The binder covers a mostly helical surface of its target, an HTH merR-type domain-containing protein from Alicyclobacillaceae. Acidic side chains lie there beside a hydrophobic patch, with loops at the edges. Every structure and binding outcome here is computed by a predictive model rather than measured.

Target sequence: MRIGEFVRTLNTTHETVRHYEQVGLLCPARDGNQKHYFDDHIQVFEIIQELKNIGFSLEDILLLFELRASVGCGSEVLIHEVKRKFANQIANLDNQIHDLTIRRDNLREMLDELSKVVPK

Starting binder: NLAKLFFVLAKLIYLPPEGSSDEEYAEVMEEGAERFEELAEEVEDEDEEVAEAFREVAERLRELAERRRRQ

The predicted pose of the binder on its target:
């Protein structure tokens, strides 16, 4: 399929698809000057979108795809690296939650003190 | 959805590189499906919901293999 149908099928944009191509995450087949997208590209796009939604950078995703190509699908080396990346992202999210909790608690205390001194 | 998230993980690990043959693609997807069925058995006594999600992932991987062989 060509880019128009690909974009419609995945409910995305030309800009998003081209960005993934520019960074090397998506590699459509070429027939002369025309690009063709297949079911494999649909599966790849879905992986990218879900990993991005849970906070992975496109650079991290590209490194994982390159590792898979190098060490083979289903290899223990790939699984170990995926586990390491997931653990690191969980730690990053835990740090963000901690910082947000402090910020929320500080604002709550300020509101409580303000409420004591401001007449209606 | 737990099964959806595990299916993304399964594809990340098992989806072969672009340009793989139909037979190689189907074989790898079936290998992944077998692995997820094994994982379901290993965890079912501890967490039945996760085991069911792994079985659904295995079914979806086999569907990809079958779809590729029909092309």
């Amino acid at each position: 399929m060509r880019i128009g149908e690909f974009v419609r099928t995945l409910n995305t944009t030309h800009e998003t698809v081209r960005h993934y191509e520019q960074v090397g995450l998506l590699c459509p087949a070429r027939d002369g000057n025309q690009k063709h997208y297949f079911d494999d590209h649909i599966q790849v796009f879905e992986i990218i979108q879900e990993l991005k939604n849970i906070g992975f950078s496109l650079e991290d995703i590209l490194l994982l795809f390159e590792l898979r190509a190098s060490v083979g699908c289903g290899s223990e080396v790939l699984i170990h690296e995926v586990k390491r990346k997931f653990a690191n992202q969980i730690a990053n999210l835990d740090n963000q939650i901690h910082d947000l909790t402090i910020r929320r608690d500080n604002l709550r205390e300020m509101l409580d003190e303000l409420s004591k001194v401001v007449p209606k | 959805n737990l099964a959806k998230l595990f299916f993304v993980l399964a594809k990340l690990i098992y989806l072969p590189p672009e340009g793989s043959s139909d037979e190689e693609y189907a074989e790898v997807m079936e290998e992944g499906a077998e692995r997820f069925e094994e994982l379901a058995e290993e965890v079912e006594d501890e967490d039945e919901e996760v085991a069911e999600a792994f079985r659904e992932v295995a079914e979806r991987l086999r569907e990809l293999a079958e779809r590729r062989r029909r092309q």

Each variant edits the reference, which is the best binder so far and initially the starting one. Edits carry forward only when a variant becomes the reference.

## Positions 8, 11 and 18

Do asparagine in place of Val8, alanine in place of Lys11 and glutamine in place of Glu18 give the target a stronger predicted partner?

No, a weaker one. On the binder's first helix, Ala11 gives up lysine's salt bridge to target Glu46 and hydrogen bond to target Gln43. That may outweigh Gln18's new hydrogen bonds to the backbone of target Leu25 and Cys27.

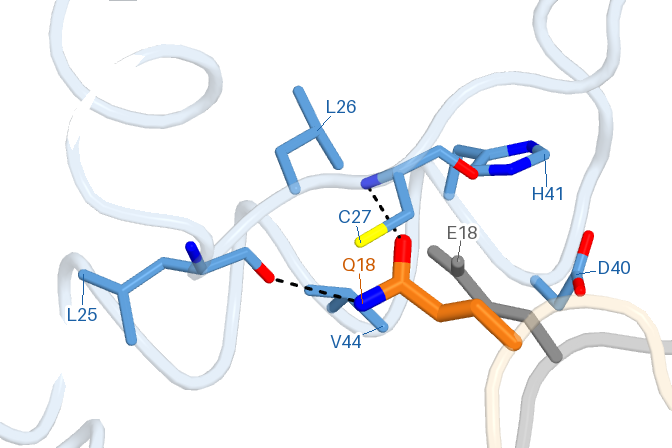
Glutamine in place of Glu18 near target Leu25, Leu26 and Cys27, with the old side chain gray, the new one orange and target residues blue. Throughout, dashed lines are the polar contacts of just the one model drawn; the text counts only contacts that most of the models share.

## Positions 15, 18 and 68

Do valine in place of Leu15, alanine in place of Glu18 and leucine in place of Arg68 compromise predicted binding?

Yes, severely, and the model cannot place the binder reliably. In the reference, these side chains respectively touch target Gln43 and Val44, hydrogen-bond to target His41 and pair with target Asp40. Disturbing them together may remove too much support.

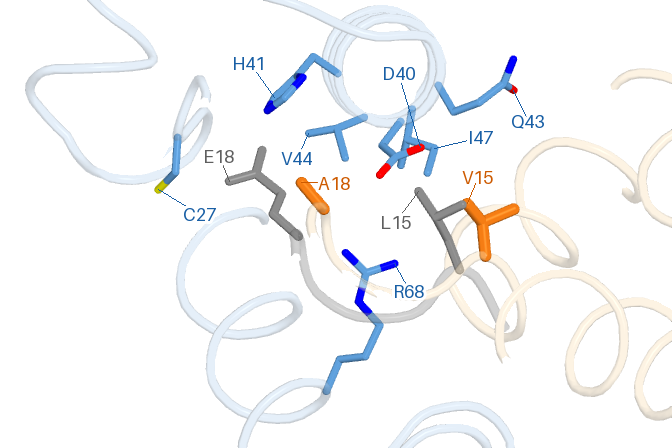
Valine in place of Leu15 and alanine in place of Glu18, near target His41, Gln43 and Val44.

## Positions 4, 8 and 25

With arginine in place of Lys4, alanine in place of Val8 and leucine in place of Tyr25, is predicted binding better, worse or the same?

Worse. Arg4 keeps the salt bridge to target Glu50, but binder Leu12 loses touch with target Leu51 and Val82. The smaller Ala8 may seat the first helix differently.

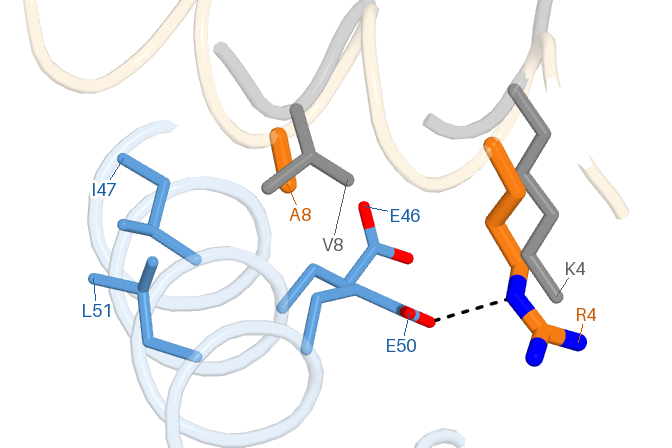
Arginine in place of Lys4 and alanine in place of Val8, near target Ile47 and Glu50.

## Positions 15, 17 and 25

True or false: arginine in place of Leu15, serine in place of Pro17 and leucine in place of Tyr25 would favor predicted binding.

False; they strongly disfavor it, leaving no dependable arrangement. Arg15 would put a charge where leucine meets target Val44, and losing proline may loosen the binder's loop.

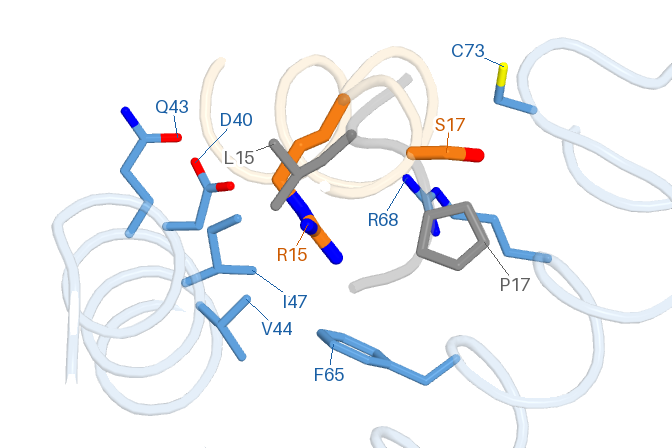
Arginine in place of Leu15 and serine in place of Pro17, near target Val44, Arg68 and Cys73.

## Positions 14 and 15

Do tryptophan in place of Tyr14 and valine in place of Leu15 give better predicted affinity?

No, poorer. Trp14 rests against target Gly74 as tyrosine does. Val15 keeps the backbone hydrogen bond to target Arg68 but appears too short to reach target Gln43 and Val44.

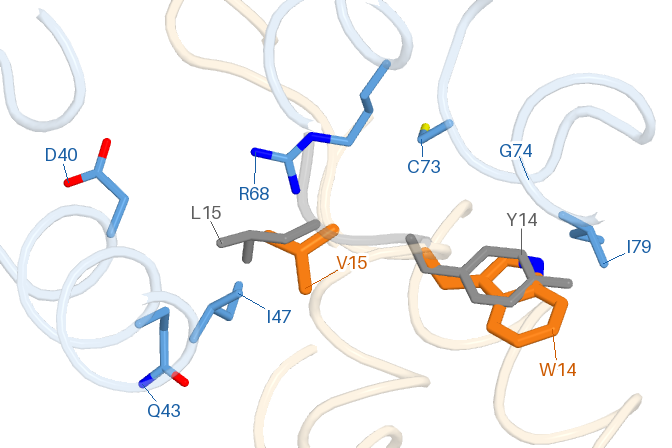
Tryptophan in place of Tyr14 and valine in place of Leu15, near target Gln43, Arg68 and Gly74.

## Positions 14, 15 and 18

Would glutamine in place of Tyr14, arginine in place of Leu15 and arginine in place of Glu18 make a stronger predicted partner?

No, a far weaker one, whose position is uncertain. The binder's loop trades aromatic and aliphatic surface for polar groups, and its new positive charges might repel target Arg68.

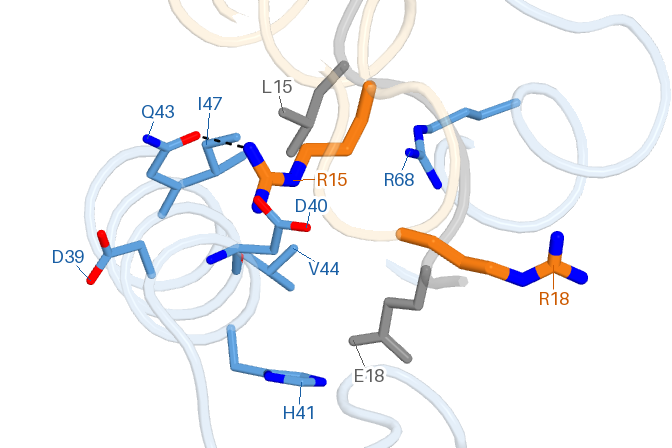
Arginine in place of both Leu15 and Glu18, near target His41, Val44 and Arg68.

## Positions 11 and 64

Is predicted binding compromised by aspartate in place of Lys11 and arginine in place of Leu64?

Yes. Arg64, on the binder's third helix, still touches target Gln43. Asp11, however, loses the bonds to target Gln43 and Glu46, and probably repels the latter.

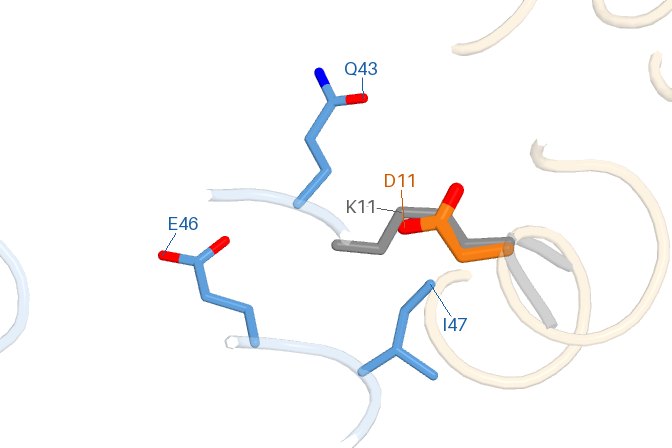
Aspartate in place of Lys11, near target Gln43, Glu46 and Ile47.

## Positions 15 and 28

Is the variant with glycine in place of Leu15 and isoleucine in place of Val28 predicted to bind better, worse or the same?

Worse. Ile28, on the binder's second helix, gains contact with target Cys73. That seems poor compensation for Gly15, which gives up leucine's packing and its hydrogen bond to target Arg68.

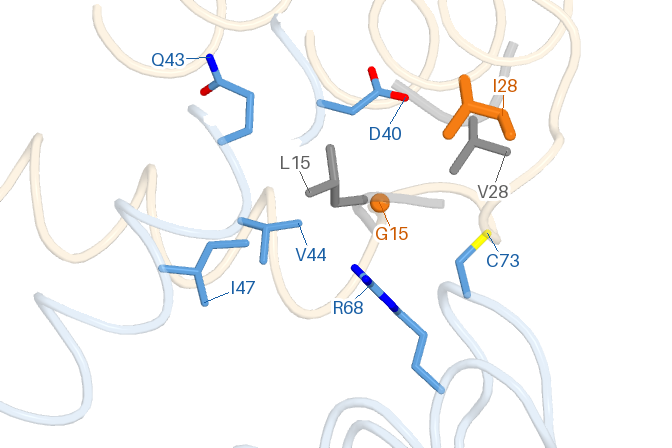
Glycine in place of Leu15 and isoleucine in place of Val28, near target Val44, Arg68 and Cys73.

## Positions 11 and 18

True or false: isoleucine in place of Lys11 and glycine in place of Glu18 would favor modelled binding.

False; they disfavor it. Ile11 touches target Ile47, but its side chain cannot bond with target Gln43 or Glu46. Gly18 lets go of target Cys27 and His41, so either edit could be responsible.

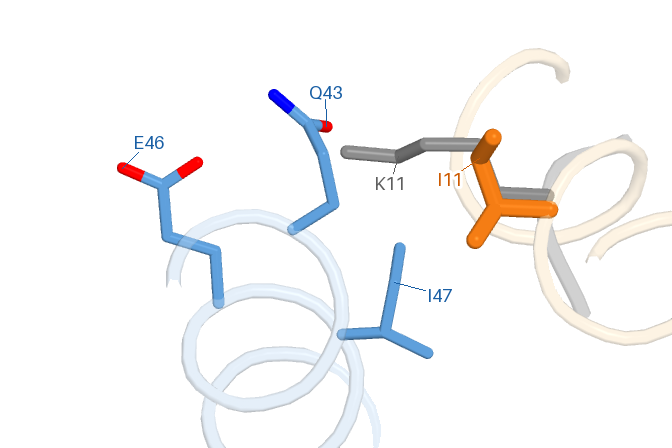
Isoleucine in place of Lys11, near target Gln43, Glu46 and Ile47.

## Positions 18 and 22

Do glutamine in place of Glu18 and proline in place of Asp22 improve the expected affinity?

Yes, and this variant becomes the reference. Gln18 exchanges the hydrogen bond to target His41 for bonds to the backbone of target Leu25 and Cys27, and nestles against target Leu26 and Val44. Its amide can donate hydrogen bonds to backbone carbonyls, which glutamate's carboxylate cannot. Pro22 makes no lasting contact but may steady the second helix, so the credit cannot be divided.

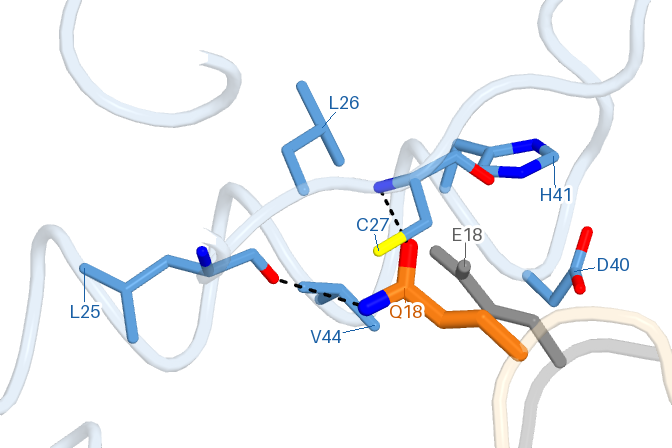
Glutamine in place of Glu18, near target Leu25, Cys27, His41 and Val44.

## Positions 4 and 11

Do arginine in place of Lys4 and arginine in place of Lys11 offer the target a stronger predicted partner?

Yes, a stronger one, and both edits join the reference. The salt bridges to target Glu50 and Glu46 persist, and unchanged contacts do not explain the gain. Arginine's broader charged group may engage these carboxylates better.

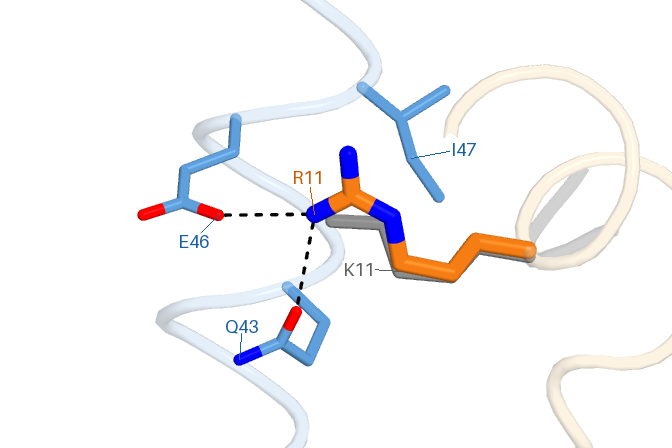
Arginine in place of Lys11, near target Gln43, Glu46 and Ile47.

## Positions 7 and 18

Do asparagine in place of Phe7 and methionine in place of Gln18 compromise modelled binding?

Yes, greatly. Met18 touches target Leu26 and His41 but lacks the amide that bonds to the target's backbone. Phe7 only grazes target Gln43, though replacing it could disturb the binder's own packing.

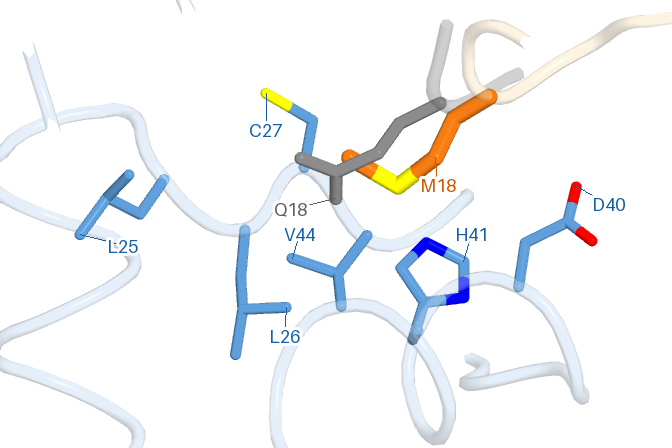
Methionine in place of Gln18, near target Leu25, Leu26, Cys27 and His41.

## Positions 11 and 25

Do glycine in place of Arg11 and phenylalanine in place of Tyr25 leave predicted binding better, worse or the same?

Worse. Phe25 preserves the contact with target Asp40. Gly11 is the likelier cause, since it retains only the backbone hydrogen bond to target Arg68.

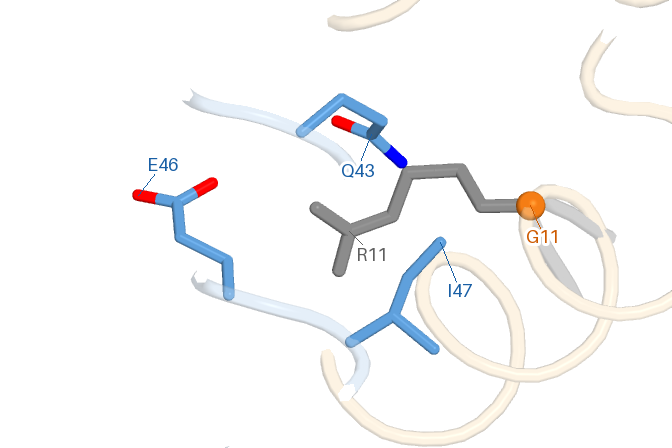
Glycine in place of Arg11, near target Gln43, Glu46 and Ile47.

## Positions 4, 7 and 12

True or false: tyrosine in place of Arg4, leucine in place of Phe7 and methionine in place of Leu12 would favor predicted binding.

False; they weaken it. Tyr4 reduces the salt bridge with target Glu50 to a hydrogen bond. Met12 picks up target Leu64 but loses target Leu51, Val82 and Phe86, suggesting that branched leucine fills this hydrophobic patch better.

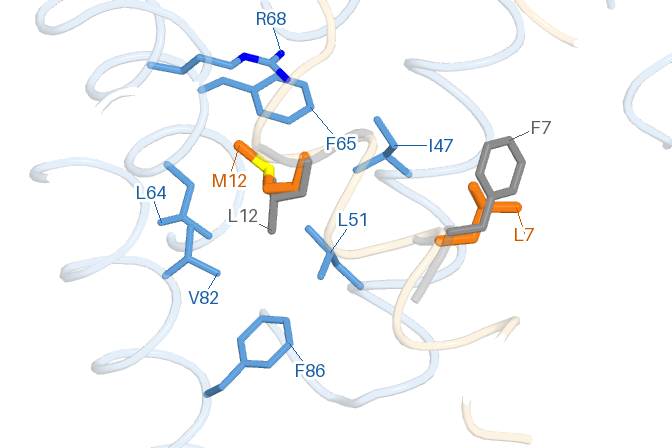
Leucine in place of Phe7 and methionine in place of Leu12, near target Leu51, Phe65 and Val82.

## Positions 11 and 64 again

Do phenylalanine in place of Arg11 and glutamine in place of Leu64 bring better computed affinity?

No, much poorer. Phe11 keeps only the contact with target Ile47, and Gln64 scarcely reaches target Gln43. Binder Leu15 also loses target Gln43 and Val44, so the disruption apparently spreads.

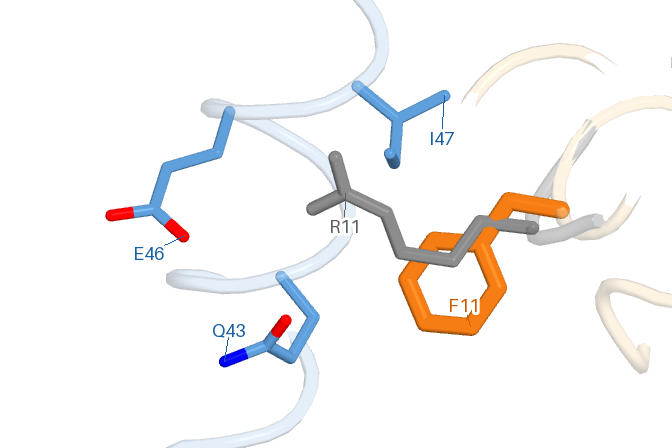
Phenylalanine in place of Arg11, near target Gln43, Glu46 and Ile47.

## Positions 8 and 11

Is the binder a stronger predicted partner with alanine in place of Val8 and leucine in place of Arg11?

No, a far weaker one. Ala8 still meets target Glu50, and Leu11 lies against target Gln43 and Ile47. Packing alone seems unable to replace arginine's salt bridge and side-chain hydrogen bond.

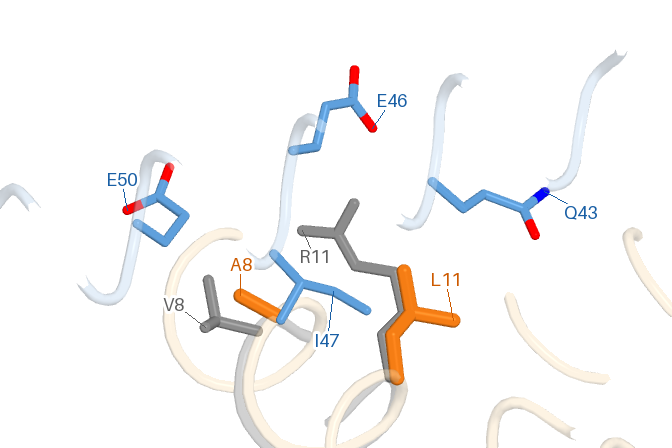
Alanine in place of Val8 and leucine in place of Arg11, near target Glu46, Ile47 and Glu50.

## Positions 15, 27 and 36

Do phenylalanine in place of Leu15, arginine in place of Glu27 and tyrosine in place of Phe36 compromise predicted binding?

No, they improve it, and all enter the reference. Phe15 keeps leucine's contacts and extends to target Asp40, Ile47 and the surface of target Arg68, while binder Ile13 gains target Leu78 and Val82. The larger ring plausibly fills spare room, although Arg27 and Tyr36, with no lasting target contact, could help indirectly.

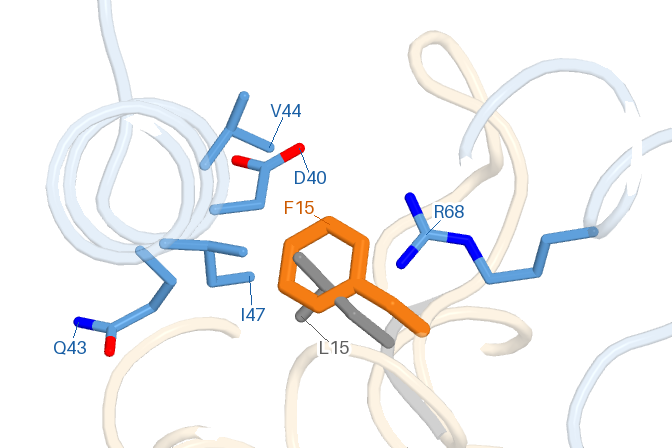
Phenylalanine in place of Leu15, near target Asp40, Val44, Ile47 and Arg68.

## Positions 11 and 12

With asparagine in place of Arg11 and glutamine in place of Leu12, is modelled binding better, worse or the same?

Far worse, with no trustworthy placement. Asparagine cannot form the salt bridge to target Glu46, and glutamine would bury a polar group among target Leu51, Phe65 and Val82.

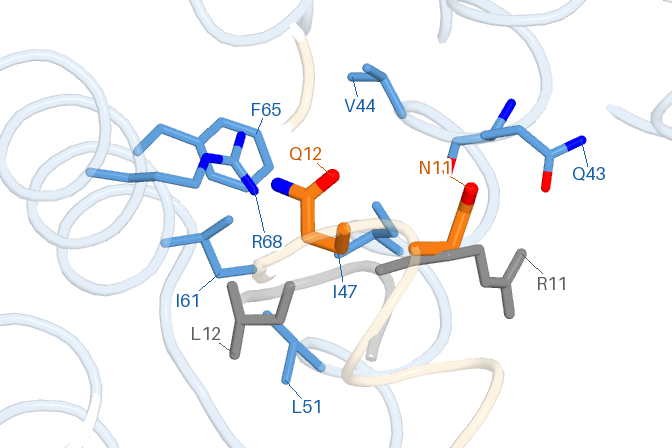
Asparagine in place of Arg11 and glutamine in place of Leu12, laid onto the reference's pose near target Gln43, Leu51 and Phe65.

## Positions 64 and 71

True or false: threonine in place of Leu64 and tyrosine in place of Gln71 would favor predicted binding.

False; they strongly disfavor it. Thr64 only brushes target Gln43, and Tyr71, at the binder's end, loses the hydrogen bond to target Asp39's backbone. Binder Phe15 also loses packing against target Ile47 and Arg68, suggesting a wider shift.

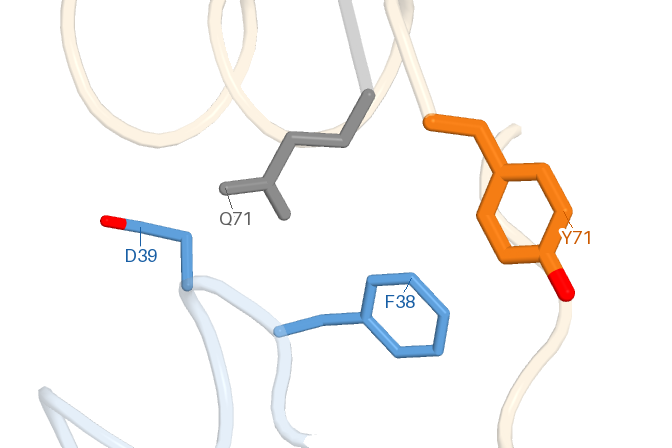
Tyrosine in place of Gln71, near target Phe38 and Asp39.

## What the predictions favor

The best design, predicted with a confident interface to bind far better than the start, carries Arg4, Arg11, Phe15, Gln18, Pro22, Arg27 and Tyr36.

Final binder: NLARLFFVLARLIYFPPQGSSPEEYARVMEEGAERYEELAEEVEDEDEEVAEAFREVAERLRELAERRRRQ

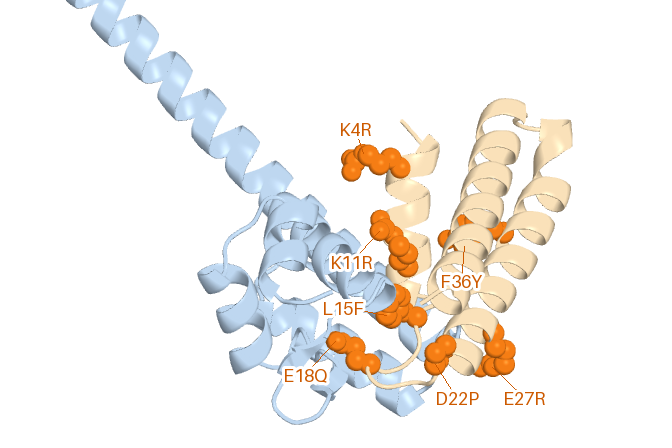
The final complex, with the target pale blue, the binder pale orange and side chains that differ from the start as orange spheres.

Because edits always come in groups, individual preferences are inferences. The predictions favor long, positive side chains at binder positions 4 and 11, facing target Glu50 and Glu46. They favor leucine at 12 in the hydrophobic patch around target Phe65, and a large nonpolar side chain, preferably phenylalanine, at 15 against target Val44 and Ile47. Position 18 suits glutamine, whose amide reaches the backbone of target Leu25 and Cys27.

Binder Leu64 and Gln71 appear worth keeping, as do the salt bridges from binder Arg67 and Arg68 to target Asp39 and Asp40. The predictions argue against neutral or acidic residues at 11, polar ones at 12, and small or charged ones at 15.